Q: This site on uracil-DNA glycosylase mixes charged side chains with aromatic rings and exposed loop backbone. How can a small helical protein cover the greasy parts while satisfying the polar ones? Here are the target and an 81-residue minibinder.

Target: MSNVCRWYDQTSGMKRAWDKGLLAKAWIDNYCLNGGKNCVRKRRFETEGYVSPDYVLPDGTVDEKLKEARDKGIF

Starting binder: SDDRFRALGLSEAQIRRAIVEALEDGDRAANRAFRRLKREARRRGLSRDEKHDRFMARLREIRREVQDKVAAILLETLRHN

The two are predicted to dock like this:
Amino acid sequence: MSNVCRWYDQTSGMKRAWDKGLLAKAWIDNYCLNGGKNCVRKRRFETEGYVSPDYVLPDGTVDEKLKEARDKGIF
Amino acid sequence: SDDRFRALGLSEAQIRRAIVEALEDGDRAANRAFRRLKREARRRGLSRDEKHDRFMARLREIRREVQDKVAAILLETLRHN
Repeated sequence: MSNVCRWYDQTSGMKRAWDKGLLAKAWIDNYCLNGGKNCVRKRRFETEGYVSPDYVLPDGTVDEKLKEARDKGIF
Repeated sequence: SDDRFRALGLSEAQIRRAIVEALEDGDRAANRAFRRLKREARRRGLSRDEKHDRFMARLREIRREVQDKVAAILLETLRHN
């Protein structure tokens, strides 16, 4: 069950989007609560030091609804 | 509502651009902080956990600064409407 990714806290756009009701639960369950396994955001951070924008999902794709919300300052 | 604001669309677009700039500045600051900490960790021999804790502390600072800036931008728009 829960193996929380070490990067999953309020500095994570995924947690902030989830807390605002903007992100489907499956993203949290399958990545952030699964140790970040296969998470592109975690991989790029740990290998490149790259902090992914808050609208990039754990599979590396851009979510346009999240981008609109981010650009409006909602999360 | 006054169509002047819609015709000037610029204030809404300007607000959006200011927010996006603040958010992107925060991302760049986080990337710079990571690179700086990576060099310092290598030089000083910091453990993986020490590096993580220091970076998370810096990220929380950057996040707070960004949130304060975005909040200030949004508050300013309320004061001028």

A: It has to match shape and chemistry together, here mainly through its second and third helices. The structures are modelled, so every effect on binding is a prediction and not a measurement. Each mutant is compared with the baseline, the best design so far.

Q: Binder Arg48, in helix 3, lies against the similarly charged target Arg6. Does arginine 48 to tyrosine hurt binding?

A: No, predicted binding is essentially unchanged, and the baseline stays. Tyr48 hydrogen-bonds to target Arg6, while binder Leu59 loses contact with target Thr11. The gain and loss may offset each other.

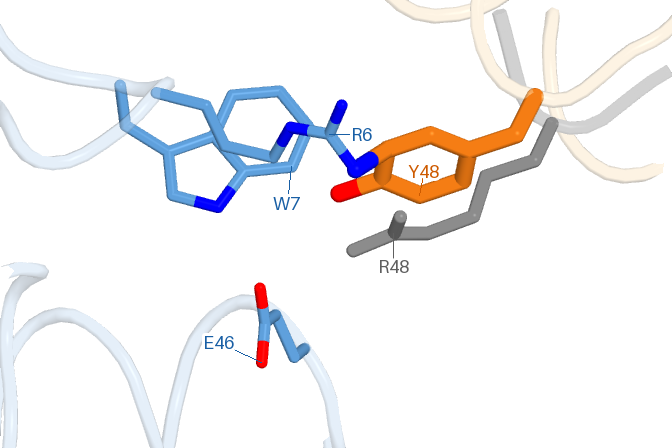
Arginine 48 to tyrosine, with the old side chain gray, the new one orange, and target Arg6, Trp7 and Glu46 blue. Dashes in these pictures mark polar contacts in a single prediction; the text counts only contacts that most of the models share.

Q: Binder Phe34, in helix 2, rests on target Phe45 and Gly49. Would you expect phenylalanine 34 to tyrosine to destabilise the complex?

A: No, the complex is likely stabilised, and this becomes the baseline. Tyr34 keeps the same partners. Binder Asn31 shifts its hydrogen bond from the backbone of target Val51 to that of Gly49, binder Met56 reaches target Asp9, and binder Ala30 leaves Val51. The benefit may come from this resettling.

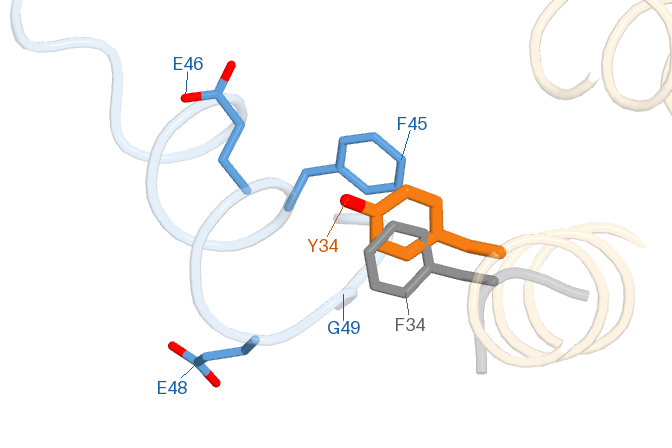
Phenylalanine 34 to tyrosine beside target Phe45, Glu46, Glu48 and Gly49.

Q: In helix 2, binder Ile19 touches target Lys72, and binder Asn31 bonds to the backbone of target Gly49. Is binding impaired by isoleucine 19 to valine with asparagine 31 to arginine?

A: Yes, it is predicted to be severely impaired. No reliable bound arrangement emerges. Arginine may be too long to fit against the target loop, but the two mutations cannot be separated here.

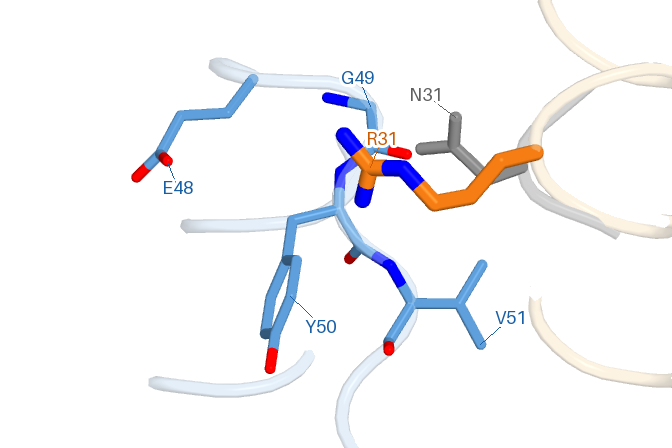
Asparagine 31 to arginine, laid onto the baseline's pose near target Gly49, Tyr50 and Val51.

Q: Binder Leu59, in helix 3, contacts target Thr11. If leucine 59 to tyrosine were made, would binding suffer?

A: Yes, modelled binding would suffer, so leucine stays. Tyr59 still meets Thr11, but binder Met56 and Arg60 lose target Asp9 and Gln10 respectively, while binder Ala30 and Asn31 return to target Val51. The larger ring may nudge helix 3 away.

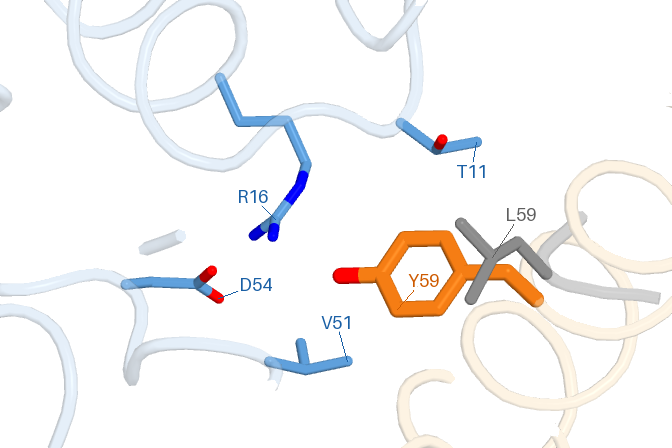
Leucine 59 to tyrosine among target Thr11, Arg16, Val51 and Asp54.

Q: Binder Ile19 meets target Lys72, and binder Leu23, a turn along, meets target Arg70. How does isoleucine 19 to valine with leucine 23 to histidine affect affinity?

A: Predicted affinity increases, and both mutations enter the baseline. Val19 sits against target Asp71 and Gly73, and His23 stays on Arg70. Binder Asp27 gains a salt bridge to that arginine, which may explain the improvement. Binder Ala30 and Asn31 also regain target Val51, though binder Phe55 leaves target Trp7. Neither mutation can take sole credit.

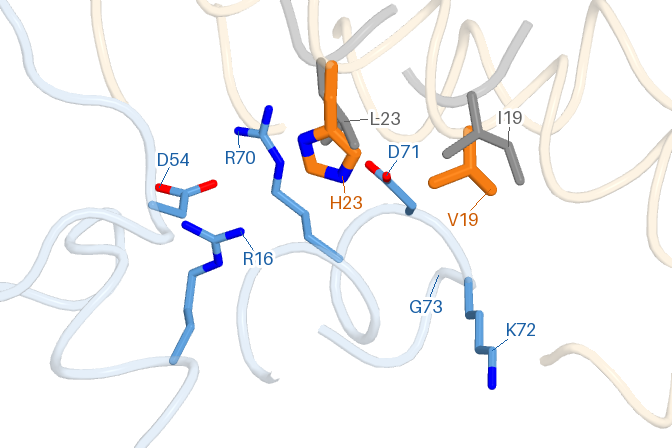
Isoleucine 19 to valine and leucine 23 to histidine near target Arg70, Asp71, Lys72 and Gly73.

Q: Given that salt bridge from binder Asp27 to target Arg70, does aspartate 27 to glutamine hurt binding?

A: Yes, it hurts predicted binding greatly. Gln27 hydrogen-bonds to the backbone of target Val51 and touches Pro53, but these neutral contacts apparently cannot replace the charge pair.

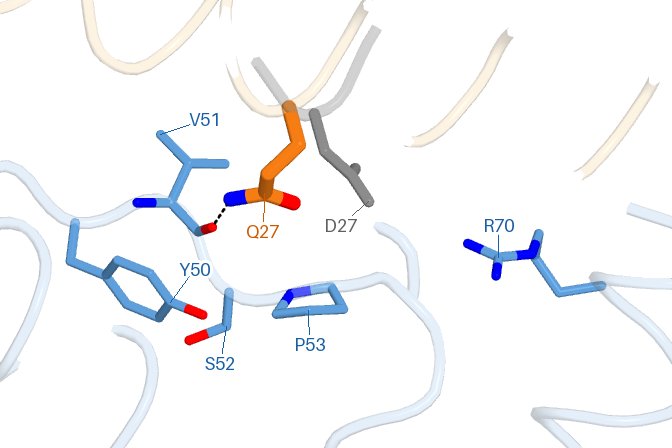
Aspartate 27 to glutamine with target Val51, Pro53 and Arg70.

Q: Binder His52, in helix 3, lies against target Arg6 and Trp7, hydrogen-bonding to that arginine's backbone and side chain. Would histidine 52 to leucine destabilise the complex?

A: Yes, the complex is likely much less stable. Leu52 touches target Arg6 and Phe45, but its side chain cannot form hydrogen bonds. That loss probably outweighs the gains nearby, which include a salt bridge from binder Asp53 to target Arg6.

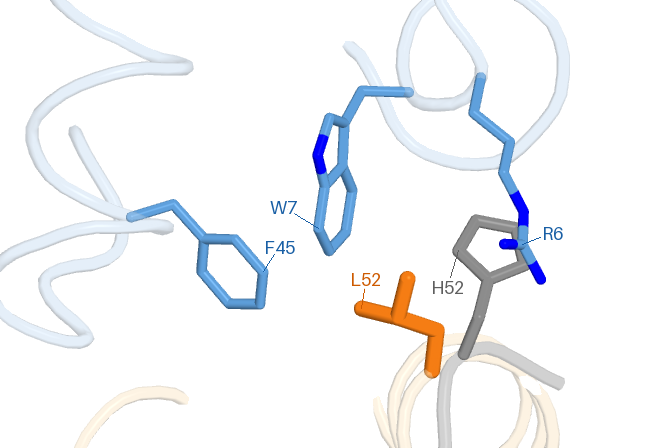
Histidine 52 to leucine beside target Arg6, Trp7 and Phe45.

Q: Binder His23 leans on target Arg70. Is binding impaired by histidine 23 to glutamine?

A: Yes, the prediction is impaired binding. Gln23 keeps the contact and even adds a hydrogen bond to the backbone of Arg70. Perhaps a flat ring fits against arginine better than a flexible amide does.

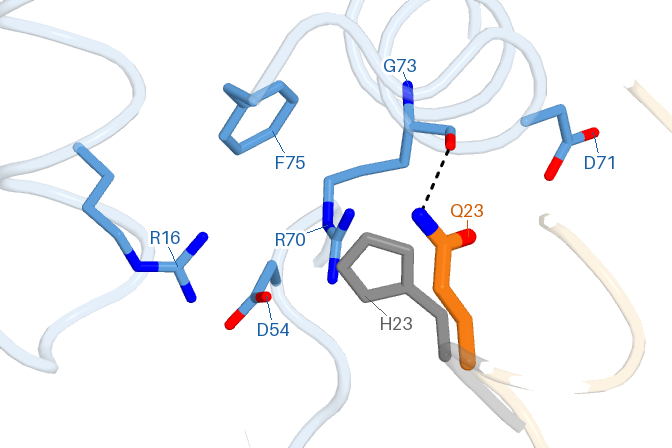
Histidine 23 to glutamine near target Arg70, Asp71 and Phe75.

Q: Binder Arg16, in helix 2, forms salt bridges with target Glu68 and Asp71, while binder Asn31 bonds to the backbone of target Val51. With arginine 16 to histidine and asparagine 31 to histidine, would binding suffer?

A: Yes, it is expected to suffer badly, and the binder finds no dependable placement. Histidine is shorter than arginine and mostly neutral, so it probably serves the acids poorly. It may also crowd the loop at position 31.

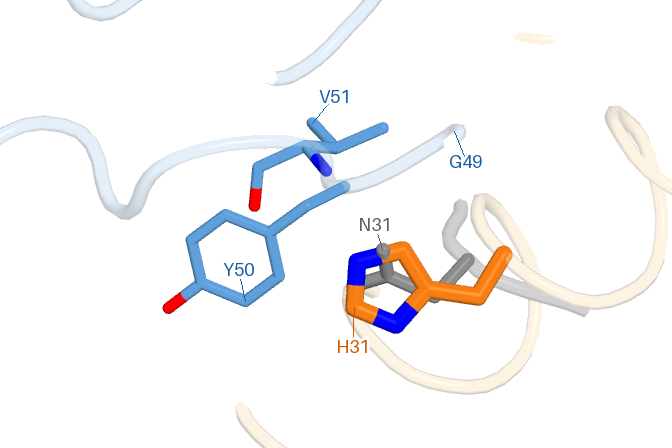
Asparagine 31 to histidine with target Gly49, Tyr50 and Val51.

Q: Binder His23 contacts target Arg70, and binder Arg48 sits near target Arg6. What does histidine 23 to glutamine plus arginine 48 to tyrosine do to affinity?

A: Computed affinity falls sharply. Gln23 hydrogen-bonds with Arg70, while Tyr48 touches target Arg6 and Trp7 and bonds to Glu46. These contacts do not explain why the pair fares worse than Gln23 alone.

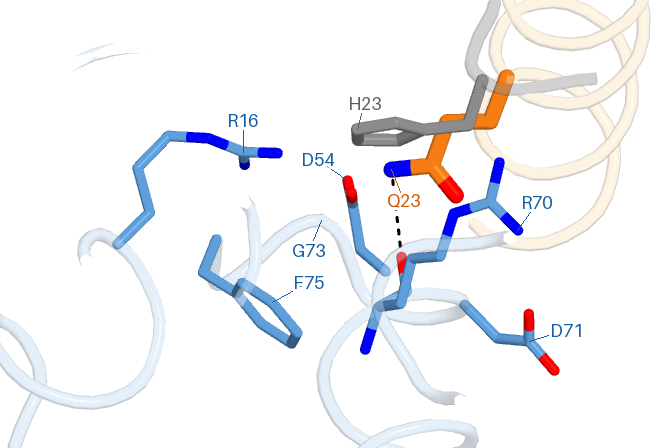
Histidine 23 to glutamine in the double mutant, near target Arg70, Asp71 and Phe75.

Q: Binder Val19 nestles against target Asp71 and Gly73. Does valine 19 to leucine hurt binding?

A: Yes, it hurts modelled binding. Leu19 keeps both partners and also reaches target Lys72. The longer side chain may hold the helix in a less favourable position.

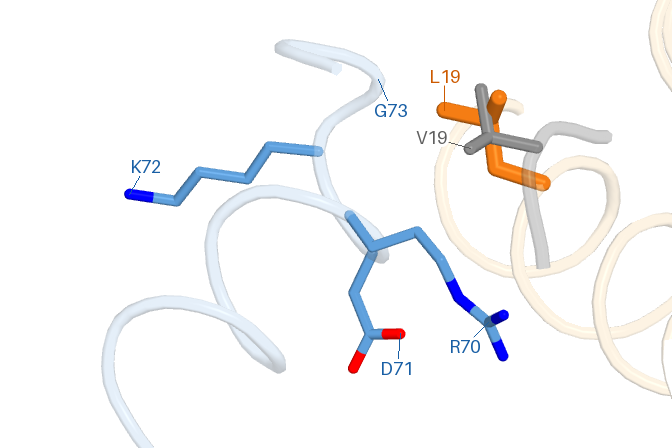
Valine 19 to leucine beside target Asp71, Lys72 and Gly73.

Q: Binder His23 still rests on target Arg70. Would you expect histidine 23 to lysine to destabilise the complex?

A: Yes, it is likely destabilised severely, with no convincing bound structure. A positive charge beside Arg70 would plausibly repel it.

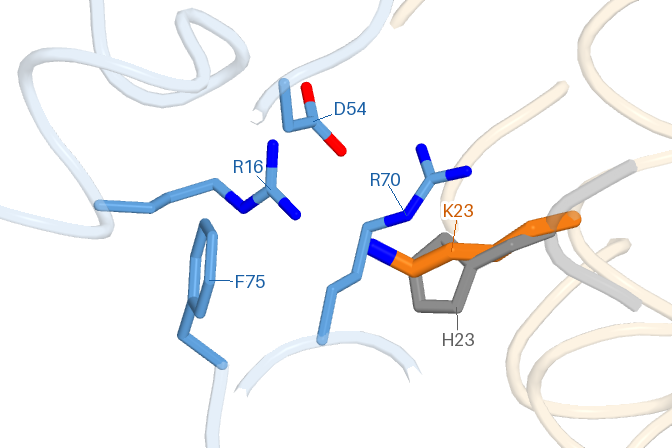
Histidine 23 to lysine, laid onto the baseline's pose near target Arg16, Asp54, Arg70 and Phe75.

Q: Binder Arg16 pairs with target Glu68 and Asp71, and binder Asp27 with target Arg70. Is binding impaired by arginine 16 to lysine with aspartate 27 to alanine?

A: Yes, heavily impaired in the prediction, which leaves the binder's position uncertain. Alanine removes the negative charge, and lysine keeps the positive one but lacks arginine's broad hydrogen-bonding head. Either could contribute.

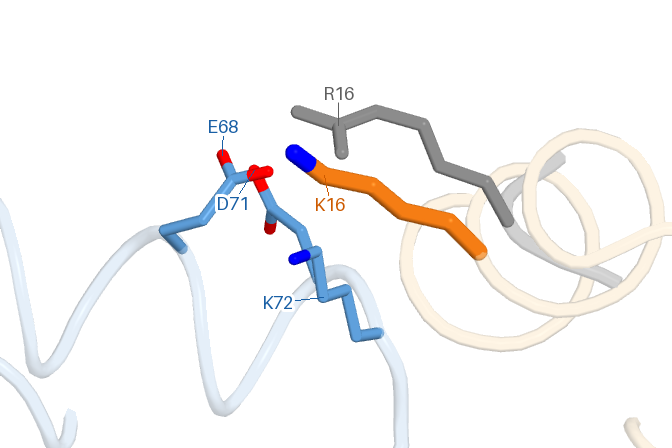
Arginine 16 to lysine, laid onto the baseline's pose beside target Glu68, Asp71 and Lys72.

Q: Binder Tyr34 covers target Phe45 and Gly49. How would you evaluate tyrosine 34 to valine for affinity?

A: Predicted affinity increases, making this the baseline. Val34 keeps both contacts, and binder Phe55 regains target Trp7. A ring seems unnecessary here. Since tyrosine also outranks phenylalanine, how the neighbours settle may matter more than size alone.

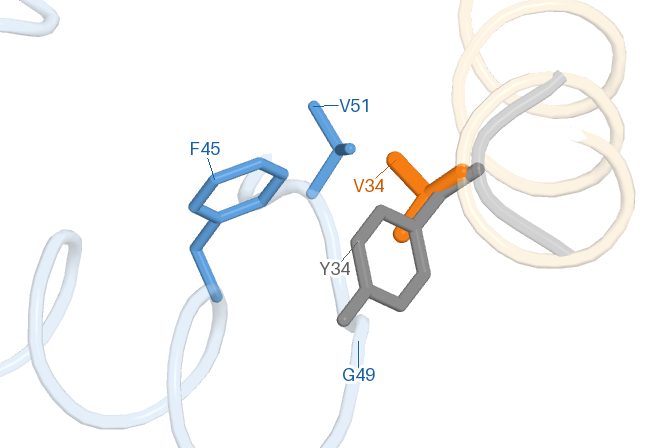
Tyrosine 34 to valine with target Phe45, Gly49 and Val51.

Q: Binder Arg16 bridges to target Glu68 and Asp71. Binder Arg63, in helix 3, touches target Thr11 and the target's own Arg16, a like charge. Does arginine 16 to lysine with arginine 63 to methionine hurt binding?

A: Yes, predicted binding is far weaker, and no trustworthy complex appears. Any relief of repulsion seems outweighed. Lys16 is common to this and an earlier poor mutant, which casts suspicion on it without isolating it.

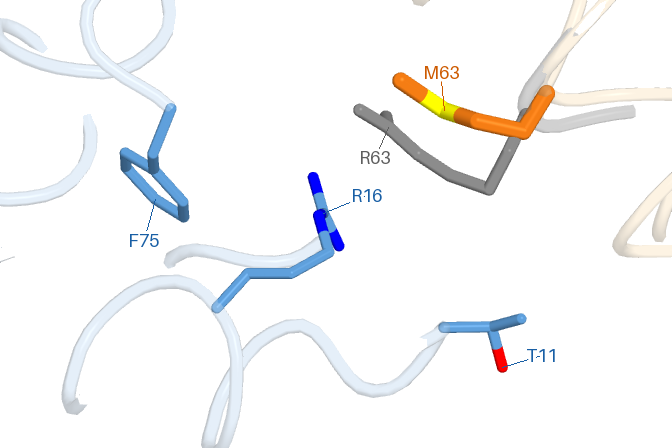
Arginine 63 to methionine, laid onto the baseline's pose near target Thr11, Arg16 and Phe75.

Q: Binder Asp27 pairs with target Arg70 and touches Pro53, while binder Asp49 only grazes target Arg6. Would aspartate 27 to methionine with aspartate 49 to glutamate destabilise the complex?

A: Yes, strong destabilisation is expected, with no well-defined docking. Losing the salt bridge to Arg70 is the likelier cause, consistent with the other replacements of Asp27, although Glu49 may contribute.

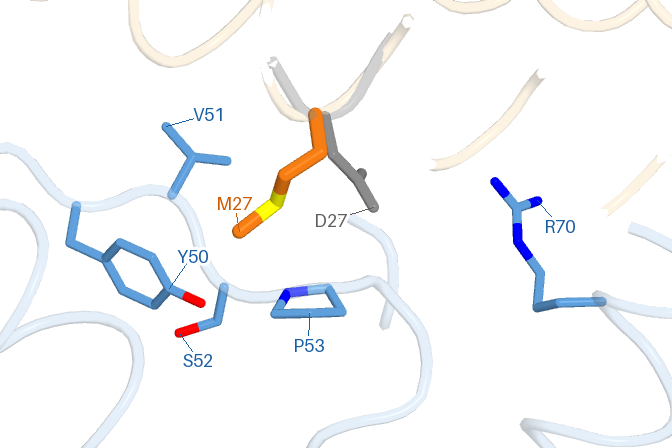
Aspartate 27 to methionine near target Val51, Pro53 and Arg70.

Q: Binder Asn31 bonds to the backbone of target Val51, and binder Asp49 skims target Arg6. Is binding impaired by asparagine 31 to leucine with aspartate 49 to serine?

A: Yes, modelled binding is greatly impaired, and the contacts cannot be assigned reliably. Leucine lacks the amide that holds the target backbone, which may be the cause, but its effect is entangled with serine's.

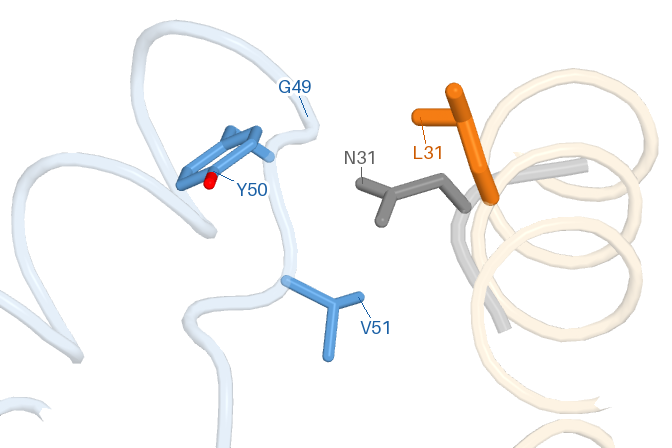
Asparagine 31 to leucine, laid onto the baseline's pose beside target Gly49, Tyr50 and Val51.

Q: Binder Asp2, in helix 1, just brushes target Lys72, and binder Phe55, in helix 3, contacts target Trp7, Phe45 and Val51. With aspartate 2 to leucine and phenylalanine 55 to isoleucine, would binding suffer?

A: No, it is predicted to improve, and both join the baseline. Leu2 meets target Gly73, and Ile55 keeps only Trp7. Binder Asn31 reaches target Tyr50, binder Val34 reaches target Val51, and binder Arg35 bonds to the backbone of target Glu48. Less bulk at position 55 may let helix 2 settle closer, though Leu2 could equally matter.

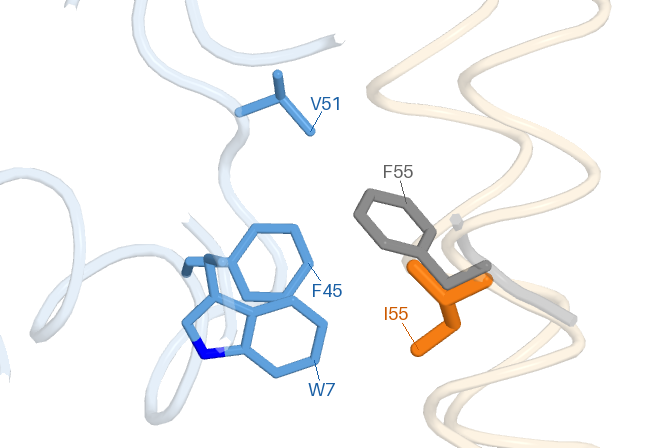
Phenylalanine 55 to isoleucine among target Trp7, Phe45 and Val51.

Q: Besides that bond to target Glu48, binder Arg35 touches target Gly49. What is the effect of arginine 35 to glutamine on affinity?

A: No discernible effect is predicted, so arginine stays. Gln35 preserves those contacts and adds a bond to the backbone of Gly49, suggesting that a neutral hydrogen-bond donor suffices.

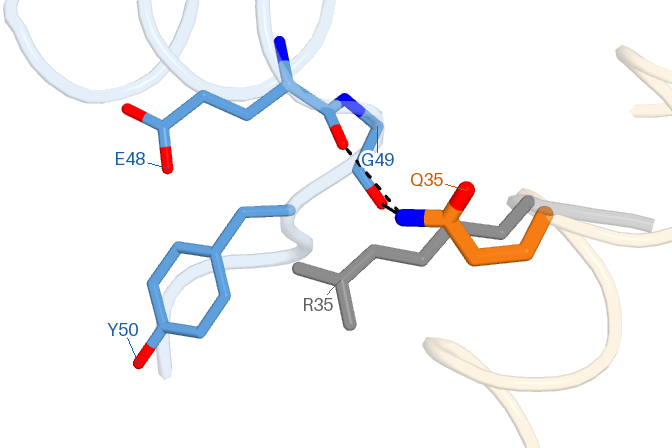
Arginine 35 to glutamine beside target Glu48, Gly49 and Tyr50.

Q: Which design ranks best overall?

A: The one carrying Leu2, Val19, His23, Val34 and Ile55. Its interface is confidently modelled, and its predicted binding is far better than the starting binder's.

Its sequence is: SLDRFRALGLSEAQIRRAVVEAHEDGDRAANRAVRRLKREARRRGLSRDEKHDRIMARLREIRREVQDKVAAILLETLRHN

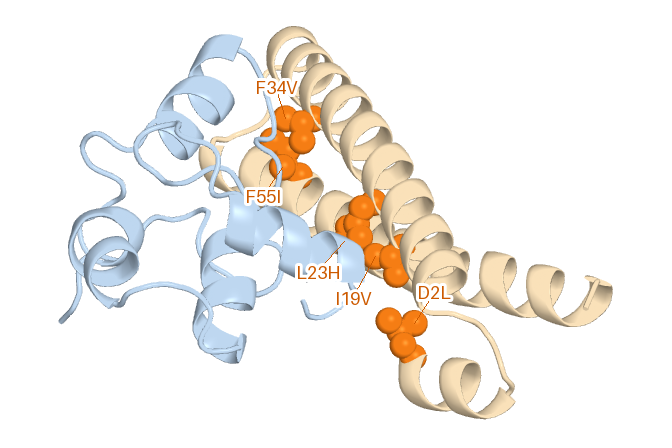
The whole final complex, with the target pale blue, the binder pale orange, and side chains that differ from the start as orange spheres.

Q: What does this target want from a binder?

A: The predictions favour complementary charges on helix 2: binder Asp27 facing target Arg70, and binder Arg16 facing target Glu68 and Asp71. They also favour compact polar side chains that bond to loop backbone, with binder His52 at target Arg6 and binder Asn31 at target Val51. The evidence is firmest for Asp27 and His52, since Arg16 and Asn31 change only in double mutants.

Around these anchors, the binder does best in the models with histidine at 23, valine at 19 and 34, leucine at 59, and Leu2 together with Ile55. Position 35 accepts arginine or glutamine. The changes to avoid are lysine beside target Arg70, extra bulk at binder positions 19 and 59, and nonpolar replacements for the polar anchors. Extra contacts alone do not ensure better predicted binding.